# Reshaping a minibinder against a DUF4262 protein

The starting design is a 75-residue minibinder draped across a DUF4262 domain-containing protein from Actinomycetes. Its first two helices rest on a largely hydrophobic patch, a short strand pairs with a target strand, and a long loop leads to a third helix on another patch. All structures and binding outcomes here are computed predictions, with nothing measured in an experiment.

Target sequence, possibly one domain of the protein: MDLRTVEQVKEHGWSVVVVPADEEGPGFAYTIGLWHTHAVPELAVFGLGVQTMHVLLNSLGHRAAAGAALEGGRECHGIIEDRPVVLKPADLRWYWEFFGRAISFYRRPPFPVLQAVWPDAAGRFLWQPGVSEQYQQSQPQLWMKPAEHPPGVWTALATG

Starting binder sequence: MFSKELIKAVAKAWDMSEEEAEEELVLLEKARKTGKSKIRPNKGIVYSPGEVKARLLTKEEWERAVANGPDDDLQ

Folding the sequences together gives this model.
Amino acid sequence: MDLRTVEQVKEHGWSVVVVPADEEGPGFAYTIGLWHTHAVPELAVFGLGVQTMHVLLNSLGHRAAAGAALEGGRECHGIIEDRPVVLKPADLRWYWEFFGRAISFYRRPPFPVLQAVWPDAAGRFLWQPGVSEQYQQSQPQLWMKPAEHPPGVWTALATG
Amino acid sequence: MFSKELIKAVAKAWDMSEEEAEEELVLLEKARKTGKSKIRPNKGIVYSPGEVKARLLTKEEWERAVANGPDDDLQ
Repeated sequence: MDLRTVEQVKEHGWSVVVVPADEEGPGFAYTIGLWHTHAVPELAVFGLGVQTMHVLLNSLGHRAAAGAALEGGRECHGIIEDRPVVLKPADLRWYWEFFGRAISFYRRPPFPVLQAVWPDAAGRFLWQPGVSEQYQQSQPQLWMKPAEHPPGVWTALATG
Repeated sequence: MFSKELIKAVAKAWDMSEEEAEEELVLLEKARKTGKSKIRPNKGIVYSPGEVKARLLTKEEWERAVANGPDDDLQ
């Protein structure tokens, strides 16, 4: 059971869940409690090393907890030197795939989730021309419905 | 059936009509019941907000993180 999550949200207002990369796919991380405690969306990040994702979420989560506005399409600066992070809303259909501990905590959707989309080394994003296939595949596009998402490491059918 | 309160919350969270929200909830329930999504309710390790300090990632750290992907070691 998620007693650890409940304790962290009760004591600190929110918590971070880190899922390392495994045979089913690259790793990801997300918050639980920002919505409950602060009425701001939860945050999720994908496809990086565990420590990098943890640092990114702590930086964004502390800002959100302190009252920073979190909206889809918003650029967040000061997380990565000279590079923004872009927040994109996650479609509810992905929640059972990635956010199981949050579902257990809230008992049911919806709790809003924003995906923190990170740029490539040159500062370009998934939707811009010229990005490498490796970078483009490094993150899911959770603002798309799963049925519309390209097959790959982030879809249940492709990873099977 | 879904409660009116849940439908209203979904509609607000995703900026859609209550009718659209109810339709989305029906689709999600069907996807869950058919087993087409993987549910990972206990996957991952839960940390407190203070266990890793918030900090700026340097340009060099970021270039390495992107190049190495999941294998990167920030420390």

## L57F + W62N

Binder loop residue L57 lies against target V55, L56 and I80, while W62 in helix 3 meets target L48, I80, W118 and P119. What does L57F + W62N mean for binding?

Prediction: Reduced binding, so the starting design remains the current lead. The variant cannot be placed reliably on the target. Disrupted hydrophobic packing is plausible, but neither substitution can be blamed alone.

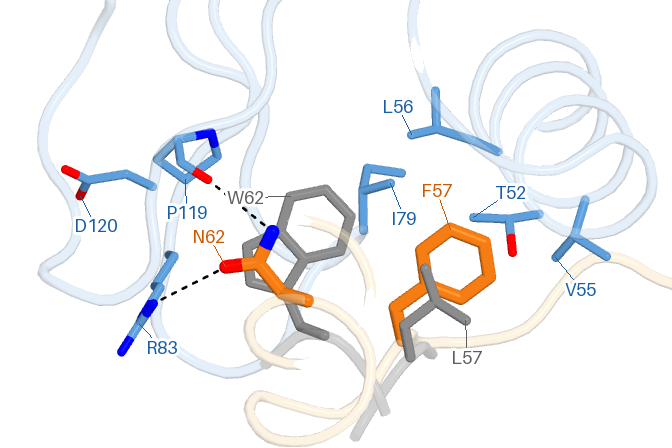
L57F + W62N near target V55, L56 and P119, with old side chains gray, new ones orange and target residues blue. The close-ups each come from a single predicted structure, whose polar contacts are dashed; the text counts only contacts that most of the models share.

## V10W + P49Y

V10 in binder helix 1 touches target P110, and loop residue P49 touches target H12, W14 and H62. Briefly, V10W + P49Y and binding?

Prediction: Little effect, and neither is kept. The tryptophan finds no stable partner and the tyrosine only grazes the target, so the added bulk seems to go unused.

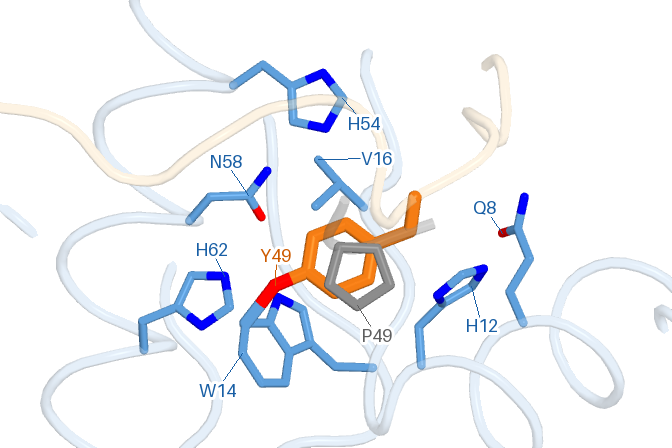
P49Y near target H12, W14 and H62.

## R40Q + K43Q

In a binder loop, R40 contacts target E24, and K43 forms salt bridges with target D22 and E24. Could R40Q + K43Q boost binding?

Prediction: No, binding likely stays level, and the pair is dropped. Those contacts disappear, though Q43 still meets target V19 and R101. The salt bridges appear dispensable here, or offset by new contacts elsewhere.

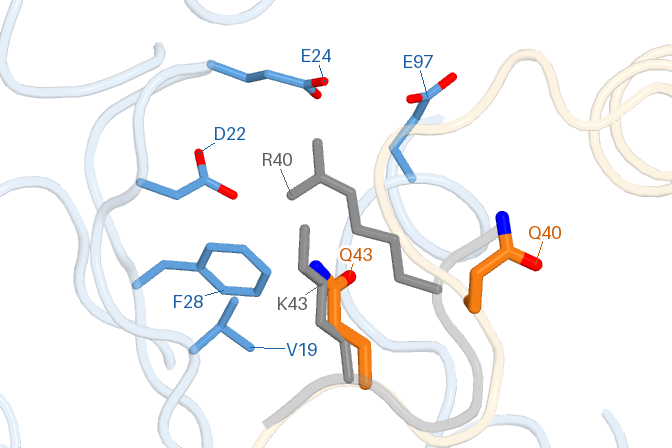
R40Q + K43Q near target V19, D22 and E24.

## V52S

Binder loop residue V52 rests against target H54 and V55. What is the binding consequence of V52S?

Prediction: Essentially unaltered binding, so valine stays. Serine loses the packing but retains a backbone hydrogen bond to target N58, suggesting that this side chain contributes little.

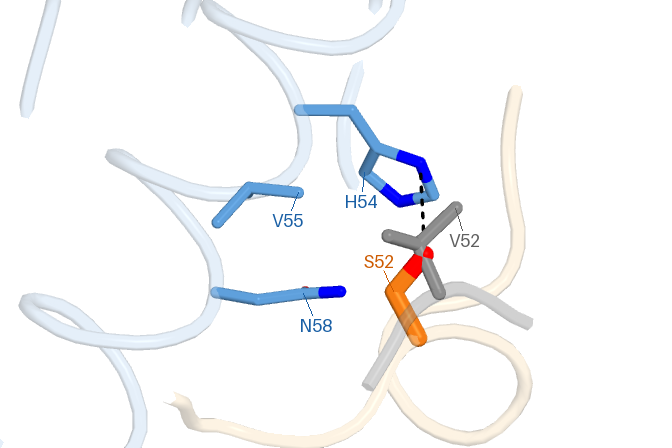
V52S beside target H54, V55 and N58.

## I39M

Binder loop residue I39 leans on target W96. In short, how does I39M affect binding?

Prediction: No real effect, and it is not adopted. Methionine meets the same tryptophan, probably exchanging one adequate hydrophobic contact for another.

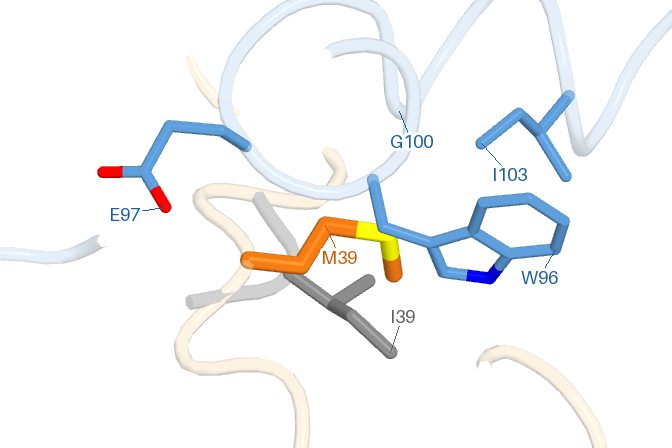
I39M near target W96 and E97.

## E24D + A54G

E24 in binder helix 2 forms a salt bridge with target R93, and loop residue A54 touches target N58 and S59. Could E24D + A54G strengthen binding?

Prediction: No, it likely holds steady, and neither is retained. The shorter aspartate trades the bridge for contact with target L92, while glycine only skims the surface. New contacts from binder W14 and L25 may compensate.

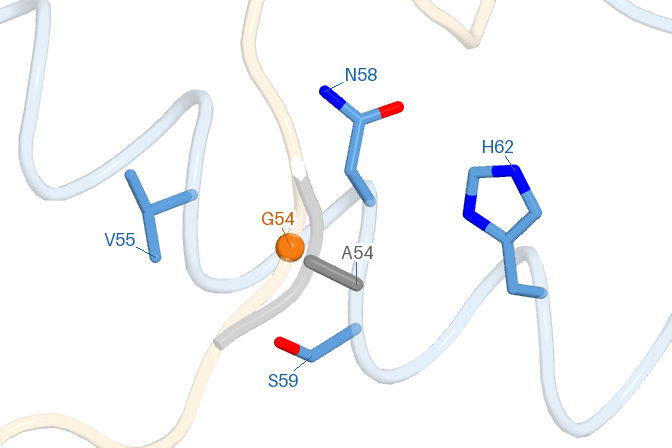
A54G beside target N58 and S59.

## D73T

D73, in the binder's tail, just brushes target Q51. What does D73T mean for binding?

Prediction: About the same binding, leaving the current lead in place. Threonine is equally peripheral. The salt bridge from binder E51 to target R4 also vanishes, without evident cost.

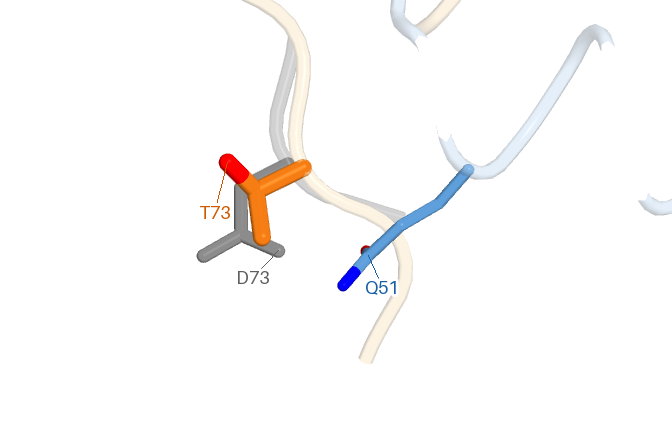
D73T beside target Q51.

## L56Q

Binder loop residue L56 lies along the target loop from G78 to E81. Briefly, L56Q and binding?

Prediction: Little change, so leucine remains. Glutamine keeps those contacts except target I79, suggesting that the position does not require a hydrophobic side chain.

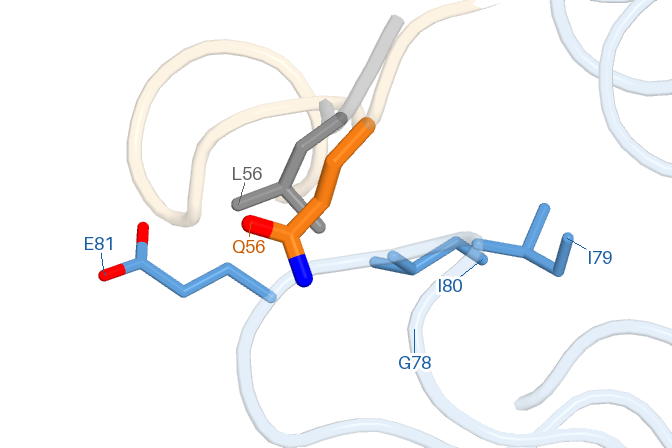
L56Q along target G78 to E81.

## E24N

Binder E24 pairs its negative charge with target R93. Could E24N boost binding?

Prediction: Yes, it likely does, and this design becomes the current lead. Neutral asparagine rests against R93 without a salt bridge. Binder W14 gains target D91 and P110, and binder M16 gains target L92, while binder R32 and I39 leave target W96. Removing the charge may let the first two helices settle more favorably.

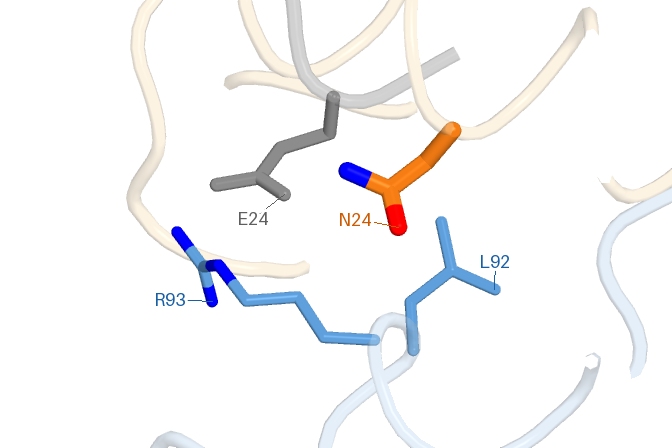
E24N near target L92 and R93, with the old binder overlaid on the new pose.

## P70L

P70 in the binder's tail touches target A21 and P26. What is the binding consequence of P70L?

Prediction: Largely unaltered binding, and proline stays. Leucine reaches the same partners, so the rigid proline ring seems unnecessary.

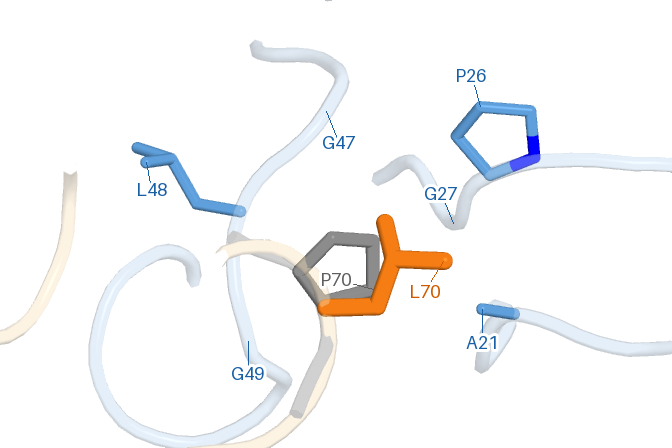
P70L near target A21 and P26.

## N24W

N24 in binder helix 2 sits against target R93. In short, what does N24W do to binding?

Prediction: No appreciable effect, so asparagine carries forward. Tryptophan also lies against R93. Two very different neutral residues fare alike, which suggests that shedding the acid matters more than size.

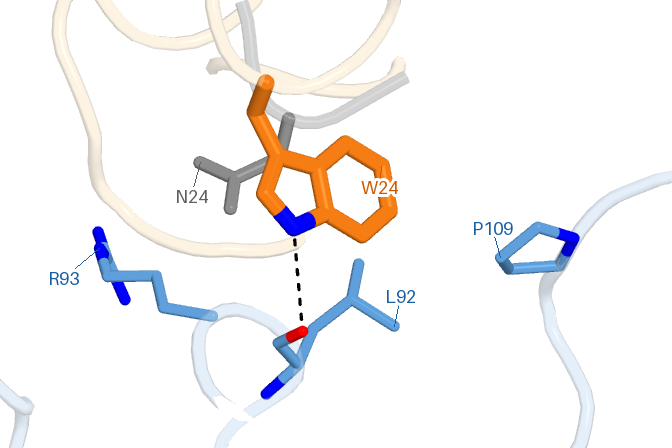
N24W near target L92, R93 and P109.

## G44Q

G44, just before the binder's strand, offers only a backbone hydrogen bond to target R101. Could G44Q strengthen binding?

Prediction: Yes, binding likely rises, and G44Q joins the current lead. Glutamine preserves that bond, nestles against target V17, V19 and Y30, and hydrogen-bonds to Y30 and the backbone of target F98. It probably fills space that glycine leaves empty.

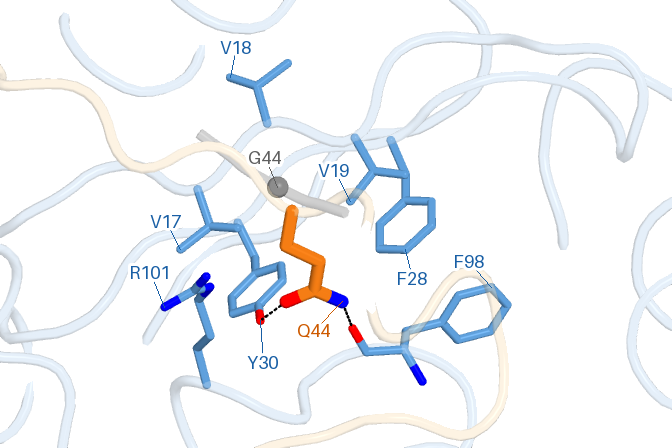
G44Q among target V17, V19, Y30 and F98.

## A13K + A31V

A13 in binder helix 1 has no consistent partner, while A31 in helix 2 touches target W96 and I103. What does A13K + A31V mean for binding?

Prediction: Enhanced binding, and both enter the current lead. Valine presents more hydrophobic surface to the same partners. Lysine only grazes target P112, but nearby binder D15 gains a salt bridge with target K145 and a backbone hydrogen bond to target R93. Either substitution, or both, could be responsible.

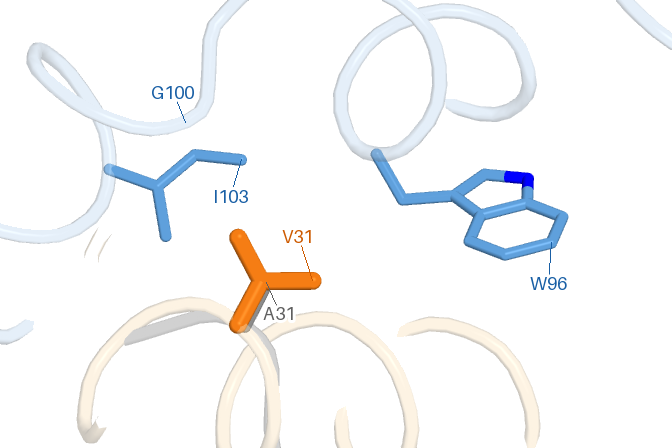
A31V beside target W96 and I103.

## L56Y

Binder L56 still follows the target loop from G78 to E81. Briefly, L56Y and binding?

Prediction: Hardly any effect, and it is set aside. Tyrosine covers that stretch except target I80, and its aromatic ring appears to add nothing useful.

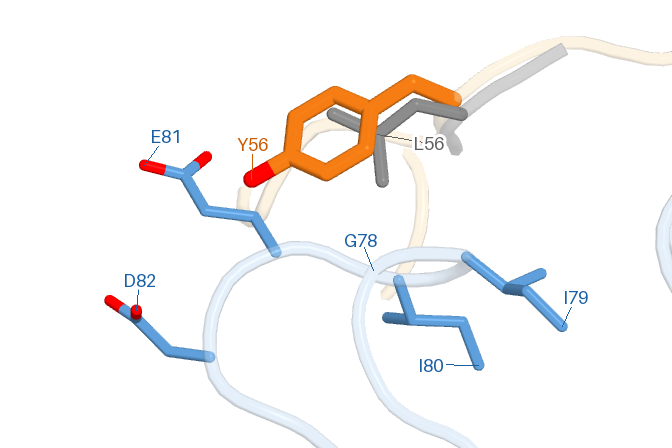
L56Y along target G78 to D82.

## L27A + L57D

L27 in binder helix 2 touches target W96. Binder L57 sits against target V55, L56 and I80, with backbone hydrogen bonds to target I79 and E81. Could L27A + L57D boost binding?

Prediction: No, it likely reduces binding sharply, and both are discarded. Alanine loses W96, while aspartate loses the packing and backbone bonds, merely brushing E81. A charge on this hydrophobic patch is probably costly, though L27A may share the blame.

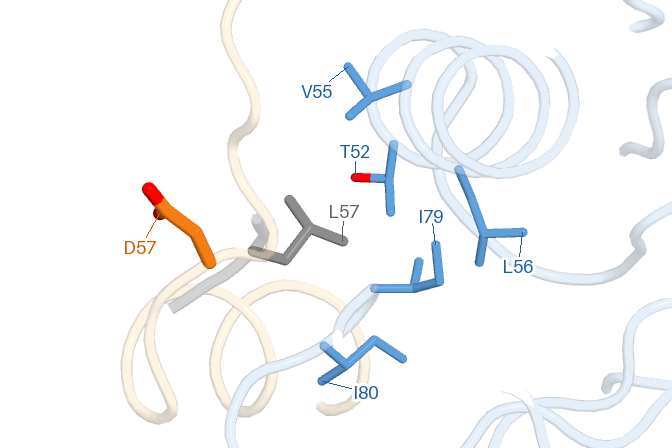
L57D near target V55, L56 and I80.

## W14L + L28V

W14 in binder helix 1 contacts target D91, L92 and P110 and hydrogen-bonds to the backbone of target A90. L28 in helix 2 nestles among target L92, Y95, W96, I103 and P109. What is the binding consequence of W14L + L28V?

Prediction: Greatly reduced binding, so the current lead stands. The new leucine shifts to target R93, and valine retains only W96. Neighboring binder V10 and M16 lose contacts too. The smaller side chains probably underfill this patch, although their effects cannot be separated.

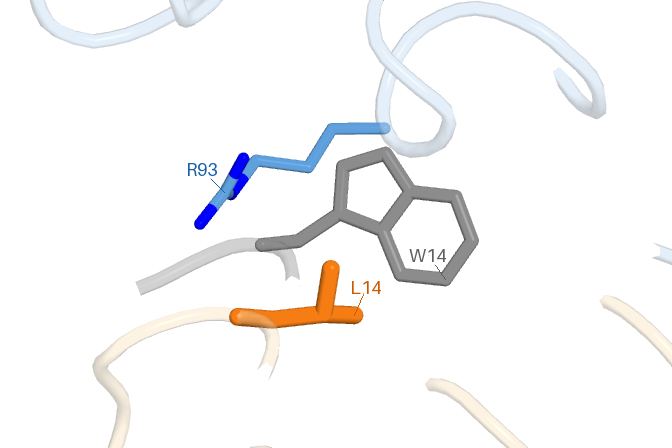
W14L near target R93, with the old binder overlaid on the new pose.

## L56P

Binder L56 contacts target G78, I79, I80 and E81. In short, how does L56P affect binding?

Prediction: No clear effect, and leucine is retained. Proline makes only glancing contact with G78 and I79, implying that side-chain packing here matters little.

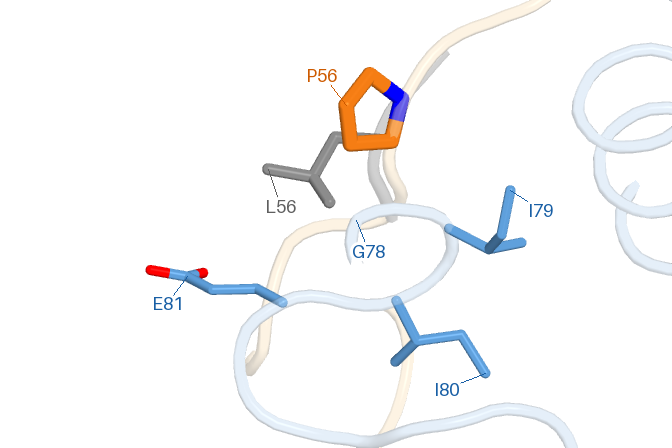
L56P beside target G78 to E81.

## Q44V + P49S

Binder Q44 meets target V17, V19 and Y30, with hydrogen bonds to target Y30, F98 and R101. Binder loop residue P49 touches target H12 and N58. Could Q44V + P49S strengthen binding?

Prediction: No, it likely stays level, and neither is kept. Valine holds only V17, while serine adds hydrogen bonds to the backbone of target H12 and W14. Packing against V17 may be enough at position 44, or serine may offset a loss there.

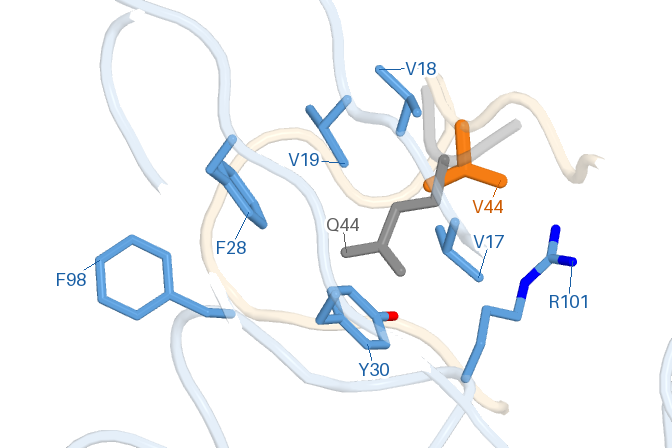
Q44V among target V17, V19 and Y30.

## The resulting design

The best design carries A13K + E24N + A31V + G44Q. It is predicted to bind far better than the start, with a confidently modelled interface.

Final binder sequence: MFSKELIKAVAKKWDMSEEEAEENLVLLEKVRKTGKSKIRPNKQIVYSPGEVKARLLTKEEWERAVANGPDDDLQ

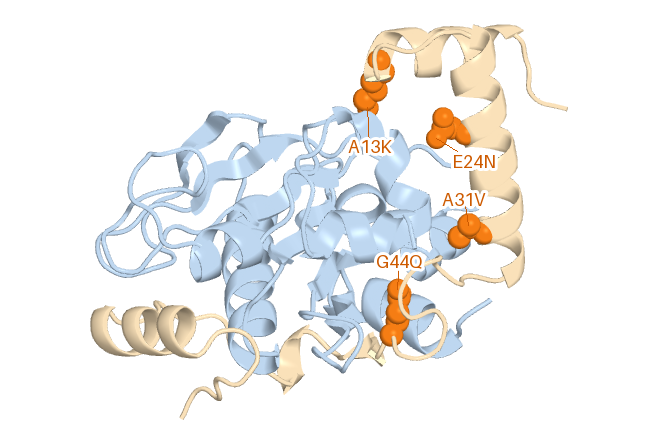
The whole final complex, with the target pale blue, the binder pale orange and side chains that differ from the start as orange spheres.

## What does this target want from a binder?

The predictions favor substantial hydrophobic side chains on two patches: binder W14 and L28 around target L92, W96 and P110, and binder L57 and W62 around target V55, I80 and W118. The evidence comes from paired substitutions, so each residue's share is uncertain. Between the patches, binder I45 and Y47 pair through their backbones with target V18 and V16.

On the binder, the predictions also favor a neutral residue at 24, a side chain at 44 that reaches target V17, as glutamine does, and lysine at 13 together with valine at 31. Positions 39, 52, 56, 70 and 73 tolerate the substitutions tried, and several salt bridges appear expendable. The changes to avoid, by these predictions, are those that shrink the hydrophobic anchors or replace them with polar or charged residues.